# Mutating a minibinder against a bacterial DUF669 protein

The starting design was a 79-residue minibinder with an N-terminal loop and three helices. It could not be placed reliably on its target, a bacterial DUF669 domain-containing protein.

Target sequence: MAFNFRELNLSGVDISSAPQILQPGRYVVTITDAFIKQTRNGGSAVELSLTDVKGQGTLRAWINVNVPASQTATRIGREQLKALLIHGGHPTPDNPSDIASLKGLKVGASVQKDTYTMDGEERTGSKLKGFFDPSEIDPDTPKKPSPGTGMTESVDKDDSADEAIPF

Starting design: QFDFDFYFFSSSQDVNNYYYYYYEFKDYVSDNQEVLDEIDKIDEKVEKLLSEGKEDSEELRALYQRFFRIMRRELRRRQ

Backbone model:
Amino acid sequence: MAFNFRELNLSGVDISSAPQILQPGRYVVTITDAFIKQTRNGGSAVELSLTDVKGQGTLRAWINVNVPASQTATRIGREQLKALLIHGGHPTPDNPSDIASLKGLKVGASVQKDTYTMDGEERTGSKLKGFFDPSEIDPDTPKKPSPGTGMTESVDKDDSADEAIPF
Amino acid sequence: QFDFDFYFFSSSQDVNNYYYYYYEFKDYVSDNQEVLDEIDKIDEKVEKLLSEGKEDSEELRALYQRFFRIMRRELRRRQ
């Protein structure tokens, strides 16, 4: 049956808005998308879409899990991915095996201010600093002591209070 | 293939974003030794600071900013 456009009544219907980019702060996010991208020269990165559970916005992030020219960068990326898996409650954080298993994980995400210059003007953006145990800011999540929480100690001490110095 | 939308909207000046673009950009400017020299000097300093555990330092952030400034400059030159 064809819709009768003359009967349409939009009073009381809110307008939709474009998703906002997450501003600096700490959030409980859901991983709404995750996939692997091969980089040039043989590297690999995980691309993530992070969506705030309270609807405050989204953020895309890349985590390099193999950087052929840099063992240090590879270690850092793998530590970040491990923090996501541990704090997100993944059942096999040492071997996630299937990239799709990251989707739906609920994790704390620290977002920092990111300043850059475009066309001679300073712009302000957001960047992912790291992941943490969501129980730190979500009272409905059981709190437990976690090495990852201790490993992300700098989440509060080095972030948005000094907006001129993001990572 | 560069992702300009990711670079401009969710810009991140950290190790993950830097190395994601570093290799793509290095290949993109492979015909320009002056630019290759510029970014090689930056990467040398980045690797030193990372190996010293200074991944949160202001000096490293400034190096990332310089890299992305060079990348943005060269992308505009080649349009």

All structures and binding outcomes here were computed, and none was measured. Each mutant was built from, and compared with, the best design so far, called the reference. Residues belong to the binder unless identified as the target's.

1. The mutations p.Gln13Asn + p.Tyr23Thr altered the N-terminal loop and helix 1, where no contacts could be assigned. Introducing them was predicted to leave binding about the same. The binder still had no dependable position, and the starting design remained the reference.

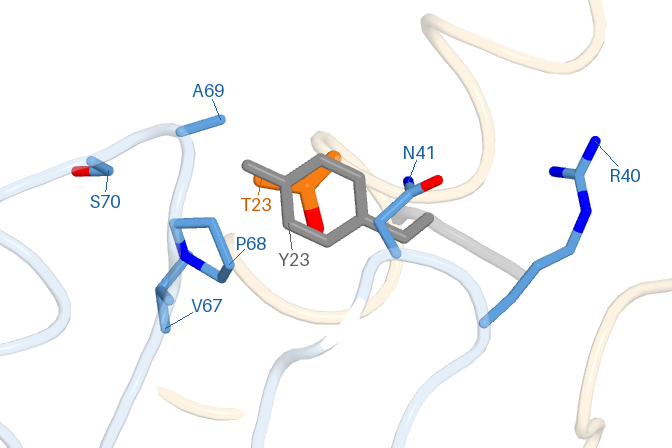
The p.Tyr23Thr site with target Asn41, Pro68 and Ala69, showing the old side chain in gray, the new in orange and target residues in blue. Only one of the repeated predictions is pictured each time, with dashes for its possible hydrogen bonds; some don't hold up in repeat predictions, and the text doesn't count them.

2. The mutation p.Tyr23Glu replaced the same tyrosine with an acid. It probably left the binder binding more tightly, according to the prediction, and was kept. A defined pose emerged, with Glu23 lying against target Thr39 and Pro68 and hydrogen-bonding to target Asn41 and the backbone of target Ala69. A carboxylate accepts hydrogen bonds well and may have anchored the helix between these target loops.

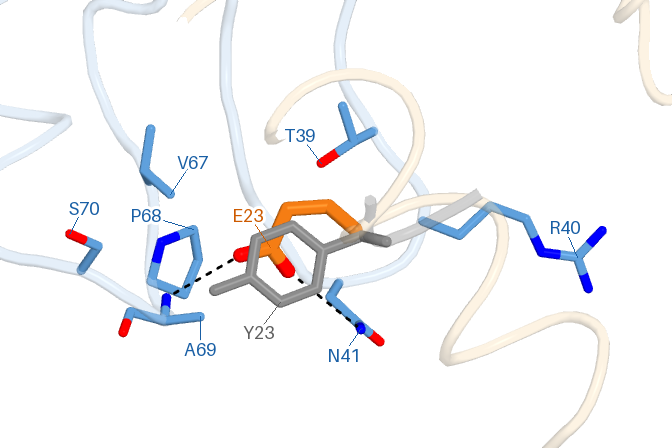
The p.Tyr23Glu site with target Thr39, Asn41, Pro68 and Ala69.

3. The mutation p.Tyr7Glu changed a loop residue that grazed target Arg60. By the model's reckoning, this mutant bound about as well as the reference, which stood. Despite their opposite charges, Glu7 formed no salt bridge with that arginine, and a new contact between Phe8 and target Trp62 brought no evident benefit.

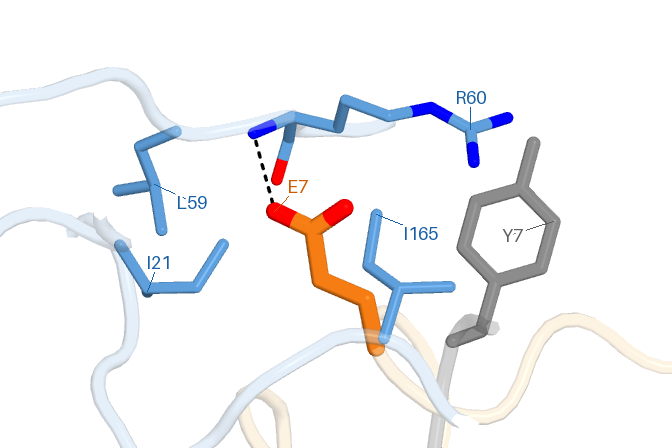
The p.Tyr7Glu site with target Arg60, the old binder overlaid on the new pose.

4. In p.Phe8Trp + p.Ser12Glu + p.Glu23Ser + p.Asp43Lys, Glu23 changed along with residues touching target Met118 (Phe8), Lys127 (Ser12) and, faintly, Ala69 (Asp43). Introducing these lowered predicted binding, and they were discarded. The pose became uncertain again, plausibly through loss of the Glu23 anchor, though any of the mutations could have contributed.

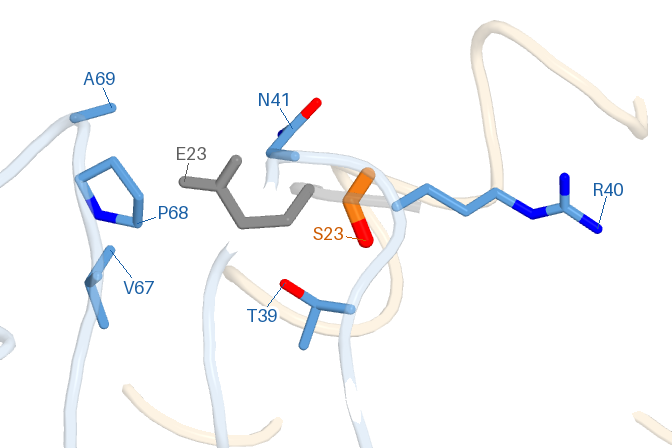
The p.Glu23Ser site with target Thr39, Asn41 and Ala69.

5. The mutation p.Tyr20Leu removed a helix 1 ring that rested on target Lys37, Ala45 and Trp62 and hydrogen-bonded to the lysine. The modelled binder probably held more tightly, and became the reference. Leu20 retained the contact with target Trp62, while Glu55 reached target Ile76. A smaller hydrophobic side chain may have fitted better beside the tryptophan.

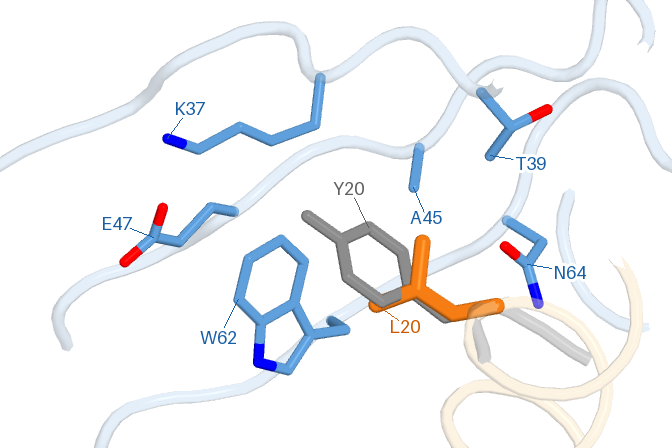
The p.Tyr20Leu site with target Lys37, Ala45 and Trp62.

6. The pair p.Glu23Asp + p.Arg69Asp shortened the acid bonded to target Asn41 and Ala69 and reversed a helix 3 charge with no steady partner. The model judged this mutant a stronger binder, and both mutations were kept. Asp23 hydrogen-bonded to target Thr39 and Asn41. Asp69 only brushed target Thr117, but Gln65 gained a hydrogen bond to that residue's backbone. Either mutation could have been responsible.

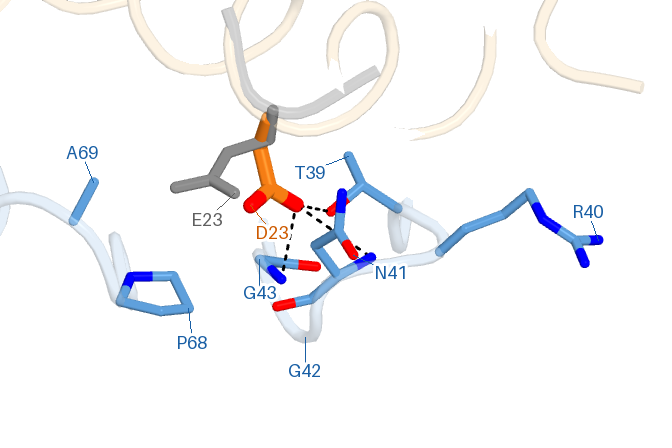
The p.Glu23Asp site with target Thr39 and Asn41.

7. The mutation p.Ser10Gly removed a loop side chain in marginal contact with target Arg60. Introducing it left predicted binding intact, and the reference was unchanged. Gly10 made no lasting contact, suggesting that the serine had contributed little.

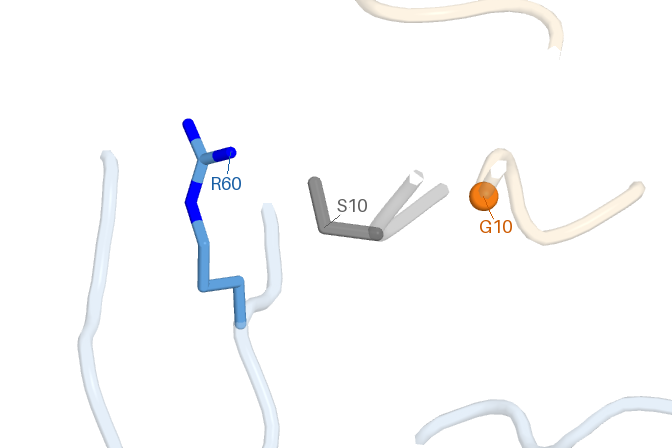
The p.Ser10Gly site with target Arg60.

8. The set p.Phe9Tyr + p.Asp23Glu + p.Glu24Asp + p.Ser51Glu swapped the acids facing target Thr39, Arg40 and Asn41 and changed two residues without steady partners. Computed binding was probably tighter, and all four were carried forward. Glu23 again reached the backbone of target Ala69, and Asp24 preserved a hydrogen bond to the backbone of target Arg40. Tyr9 found no steady partner, and Glu51 skimmed target Thr72. These contacts did not single out a cause.

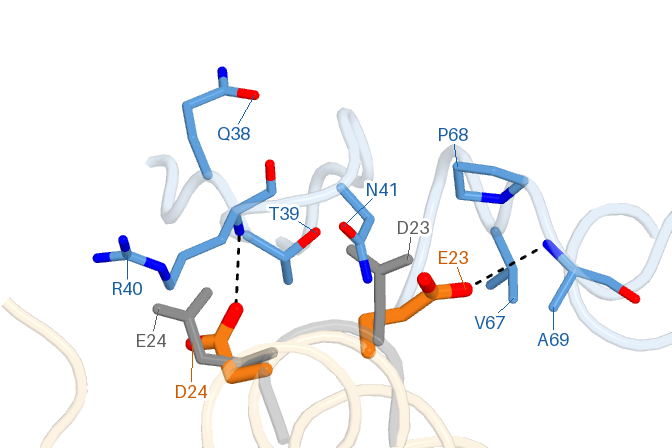
The p.Asp23Glu + p.Glu24Asp sites with target Thr39, Arg40, Asn41 and Ala69.

9. The pair p.Asp14Ser + p.Gln65Lys replaced a loop acid grazing target Lys127 and Leu128 and the glutamine bonded to the backbone of target Thr117. By the model's reckoning, the mutant was a far weaker binder, and it was dropped. Lys65 lost that bond, Arg72 left target Met118, and Ser14 remained peripheral. The missing bond was a likely cause, although not isolated here.

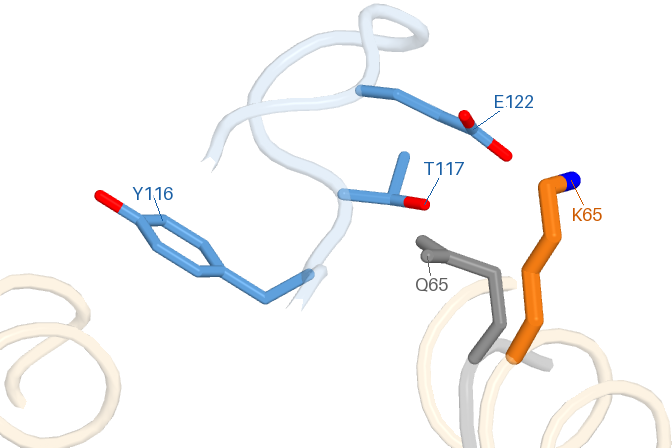
The p.Gln65Lys site with target Tyr116 and Thr117.

10. The set p.Asn16Gln + p.Tyr19Phe + p.Leu20Tyr + p.Glu23Leu resurfaced helix 1. Alongside the contacts of Leu20 and Glu23, Asn16 had hydrogen-bonded to target Trp62, Asn64 and Gln80, and Tyr19 had covered target Val67, Ser70 and Ala73. Introducing the set sharply lowered predicted binding, and it was rejected. The pose shifted, and Gln16 and Leu23 made none of their predecessors' hydrogen bonds. New bonds from Tyr20 to target Lys37 and Glu47, and from the Phe19 backbone to target Arg40, apparently could not compensate.

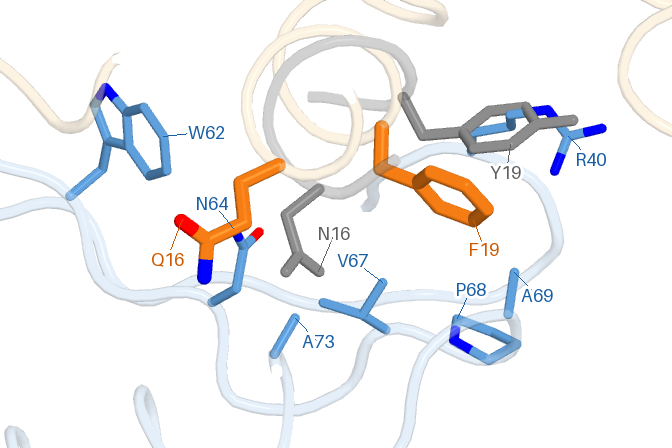
The p.Asn16Gln + p.Tyr19Phe sites with target Arg40, Trp62, Asn64 and Val67, the old binder overlaid on the new pose.

11. The mutation p.Gln65Leu changed only the helix 3 glutamine bonded to target Thr117. It probably left the modelled binder holding far less tightly, and was not kept. Leu65 leaned on target Tyr116, but its side chain could not hydrogen-bond, and Gln13, Glu23 and Glu47 lost packing contacts. Together with the lysine result, this suggested that the glutamine amide's bond to the target backbone helped seat the binder.

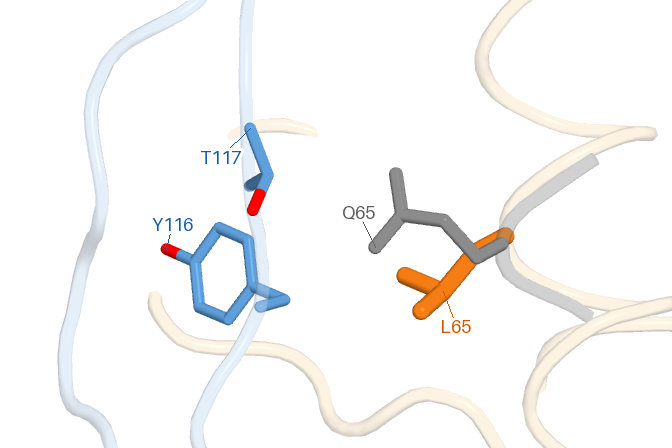
The p.Gln65Leu site with target Tyr116 and Thr117.

12. In helix 1, p.Asn17Asp + p.Asp27Gln altered a residue lightly touching target Trp62 and an acid salt-bridged to target Arg40. The model rated this mutant far weaker, and the reference stood. No reliable pose remained. Neutralizing Asp27 would remove its ion pair, though the new charge near the tryptophan might also have been costly.

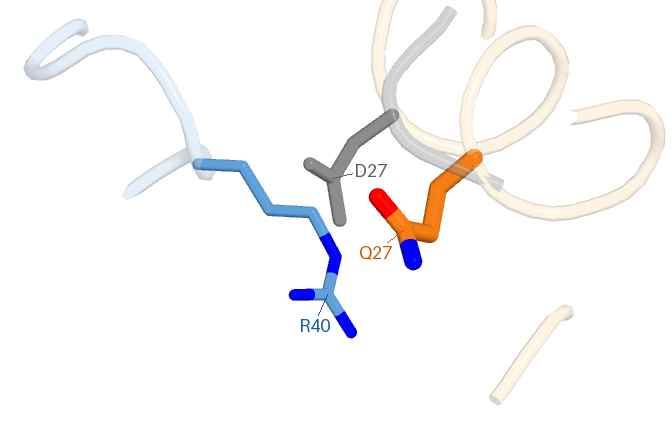
The p.Asp27Gln site with target Arg40.

13. The pair p.Ser11Pro + p.Arg72Met replaced a loop serine grazing target Asp114 and Tyr116 and a helix 3 arginine that hydrogen-bonded to target Thr117 and lay against target Met118. Introducing them raised predicted binding, giving a new reference. Met72 lost the bond, but Pro11 settled against target Tyr116, and Phe68 against target Met118. Proline stiffens loops and packs well with aromatic rings, a possible explanation that was not tested separately.

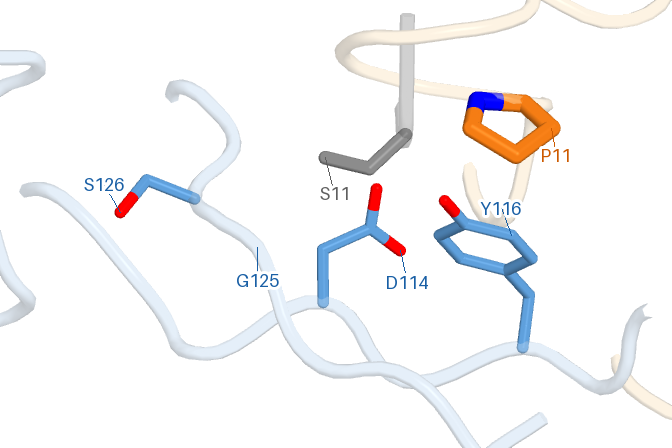
The p.Ser11Pro site with target Asp114 and Tyr116.

14. The set p.Gln1Ser + p.Gln13Leu + p.Leu20Ala + p.Asp24Glu changed residues contacting, respectively, the target's Arg40 (faintly), Lys127, Ala45 with Trp62, and Thr39 with Arg40. Computed binding was probably looser, and the set was discarded. Leu13 met target Tyr116 and Glu24 formed a salt bridge with target Arg40, but Ala20 no longer reached target Ala45, and Glu23 lost its bond to target Ala69. Those losses may have outweighed the gains.

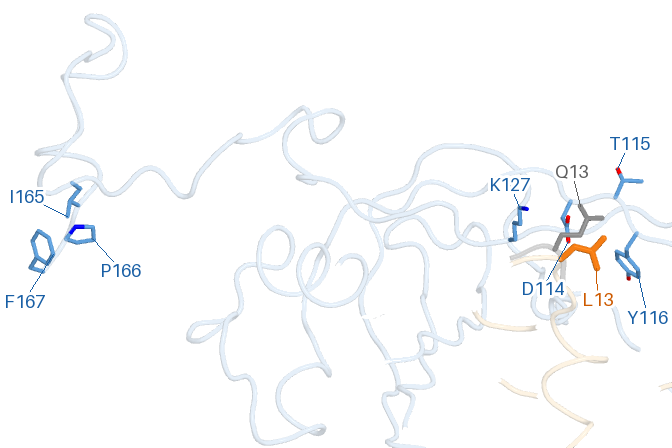
The p.Gln13Leu site with target Asp114, Tyr116 and Lys127.

15. The mutation p.Phe2Glu placed an acid at a loop position with no steady partner. By the model's reckoning, the mutant was about as good as the reference, which was retained. Glu2 formed a salt bridge with target Arg40, but an ion pair near a flexible chain end may add little.

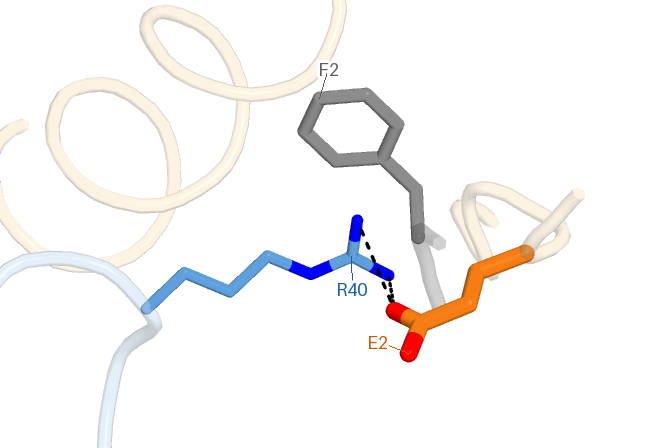
The p.Phe2Glu site with target Arg40, the old binder overlaid on the new pose.

16. The mutation p.Asp14His replaced the loop acid that skirted target Lys127. Introducing it lowered predicted binding, so Asp14 stayed. His14 made fuller contact with the lysine, yet Glu23 lost its bond to target Ala69, and Asp24 left target Thr39. The aspartate may have offered charge attraction without close contact.

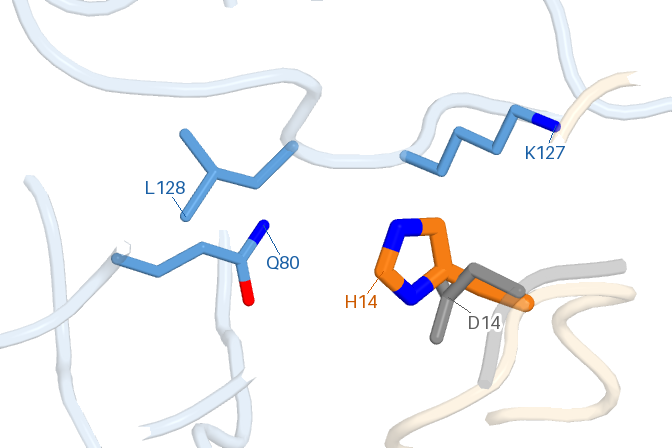
The p.Asp14His site with target Lys127 and Leu128.

17. The pair p.Ser10Gly + p.Glu34Ala trimmed a loop residue and a helix 2 residue, neither in steady contact with the target. The modelled binder probably held more tightly, and both mutations were kept. Neither new residue engaged the target, but Phe2 met target Met118, the Asp5 backbone bonded to target Arg40, and Tyr7 bonded to target Glu47. Glycine may have let the loop resettle, but it had been neutral in mutant 7, so Ala34 or the intervening mutations presumably mattered.

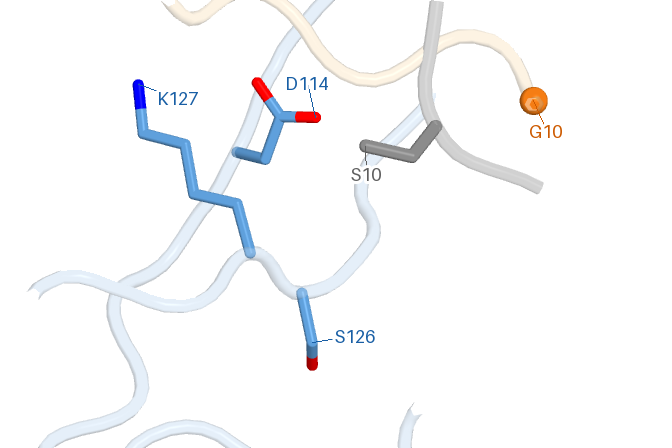
The p.Ser10Gly site with target Asp114, Ser126 and Lys127.

18. The pair p.Leu20Met + p.Glu23His changed the leucine against target Ala45 and Trp62 and the acid bonded to target Asn41 and Ala69. The model judged this mutant a far weaker binder, and it was rejected. Both positions kept their packing, and Met20 also reached target Lys37, but His23 made no hydrogen bonds and several N-terminal loop contacts changed. Loss of the carboxylate was again a plausible cause, though methionine could have shared the blame.

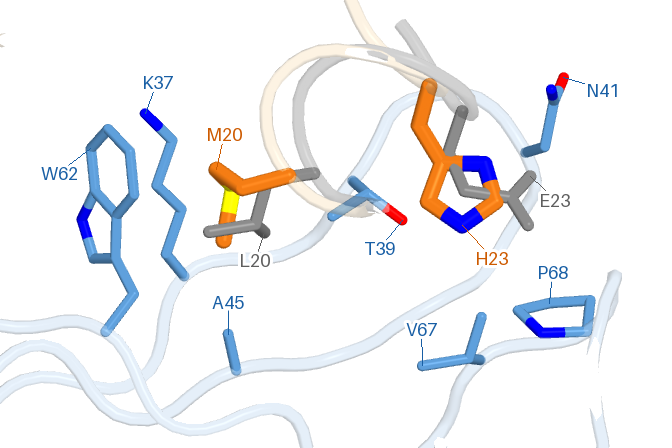
The p.Leu20Met + p.Glu23His sites with target Lys37, Thr39, Asn41 and Trp62.

The best design overall was mutant 17, which had a confidently modelled interface and far better predicted binding than the start. It carried p.Phe9Tyr + p.Ser10Gly + p.Ser11Pro + p.Tyr20Leu + p.Tyr23Glu + p.Glu24Asp + p.Glu34Ala + p.Ser51Glu + p.Arg69Asp + p.Arg72Met.

Final design: QFDFDFYFYGPSQDVNNYYLYYEDFKDYVSDNQAVLDEIDKIDEKVEKLLEEGKEDSEELRALYQRFFDIMMRELRRRQ

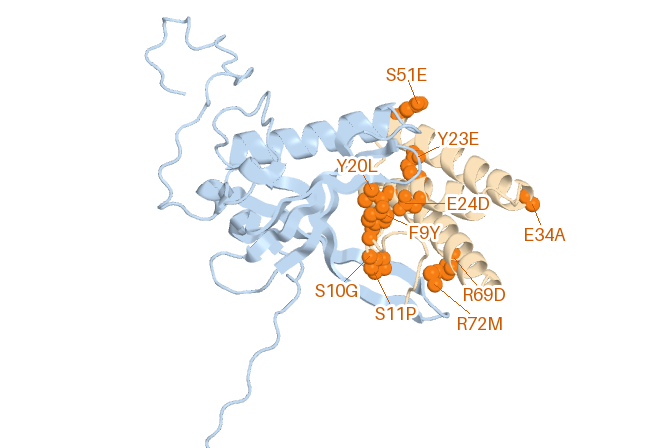
The final complex, with the target in pale blue, the binder in pale orange and side chains differing from the start as orange spheres.

Against this target, the predictions favored a helix 1 that combined polar anchors with compact hydrophobic packing. Single mutations supported an acid at position 23, beside target Asn41, and leucine at position 20, against target Trp62. They also supported keeping Asp14 near target Lys127 and, on helix 3, Gln65 bonded to the backbone of target Thr117. Contacts and combined mutations pointed less certainly to Asn16 bonding to target Asn64 and Gln80, Tyr19 covering target Val67, Asp24 and Asp27 holding target Arg40, and Pro11 against target Tyr116.

The predictions disfavored leucine at position 65, histidine at 14 and tyrosine at 20, as well as every combination that removed the acid at 23 or 27. Added salt bridges did not reliably help, and packing was a poor substitute for hydrogen bonds to the target's backbone.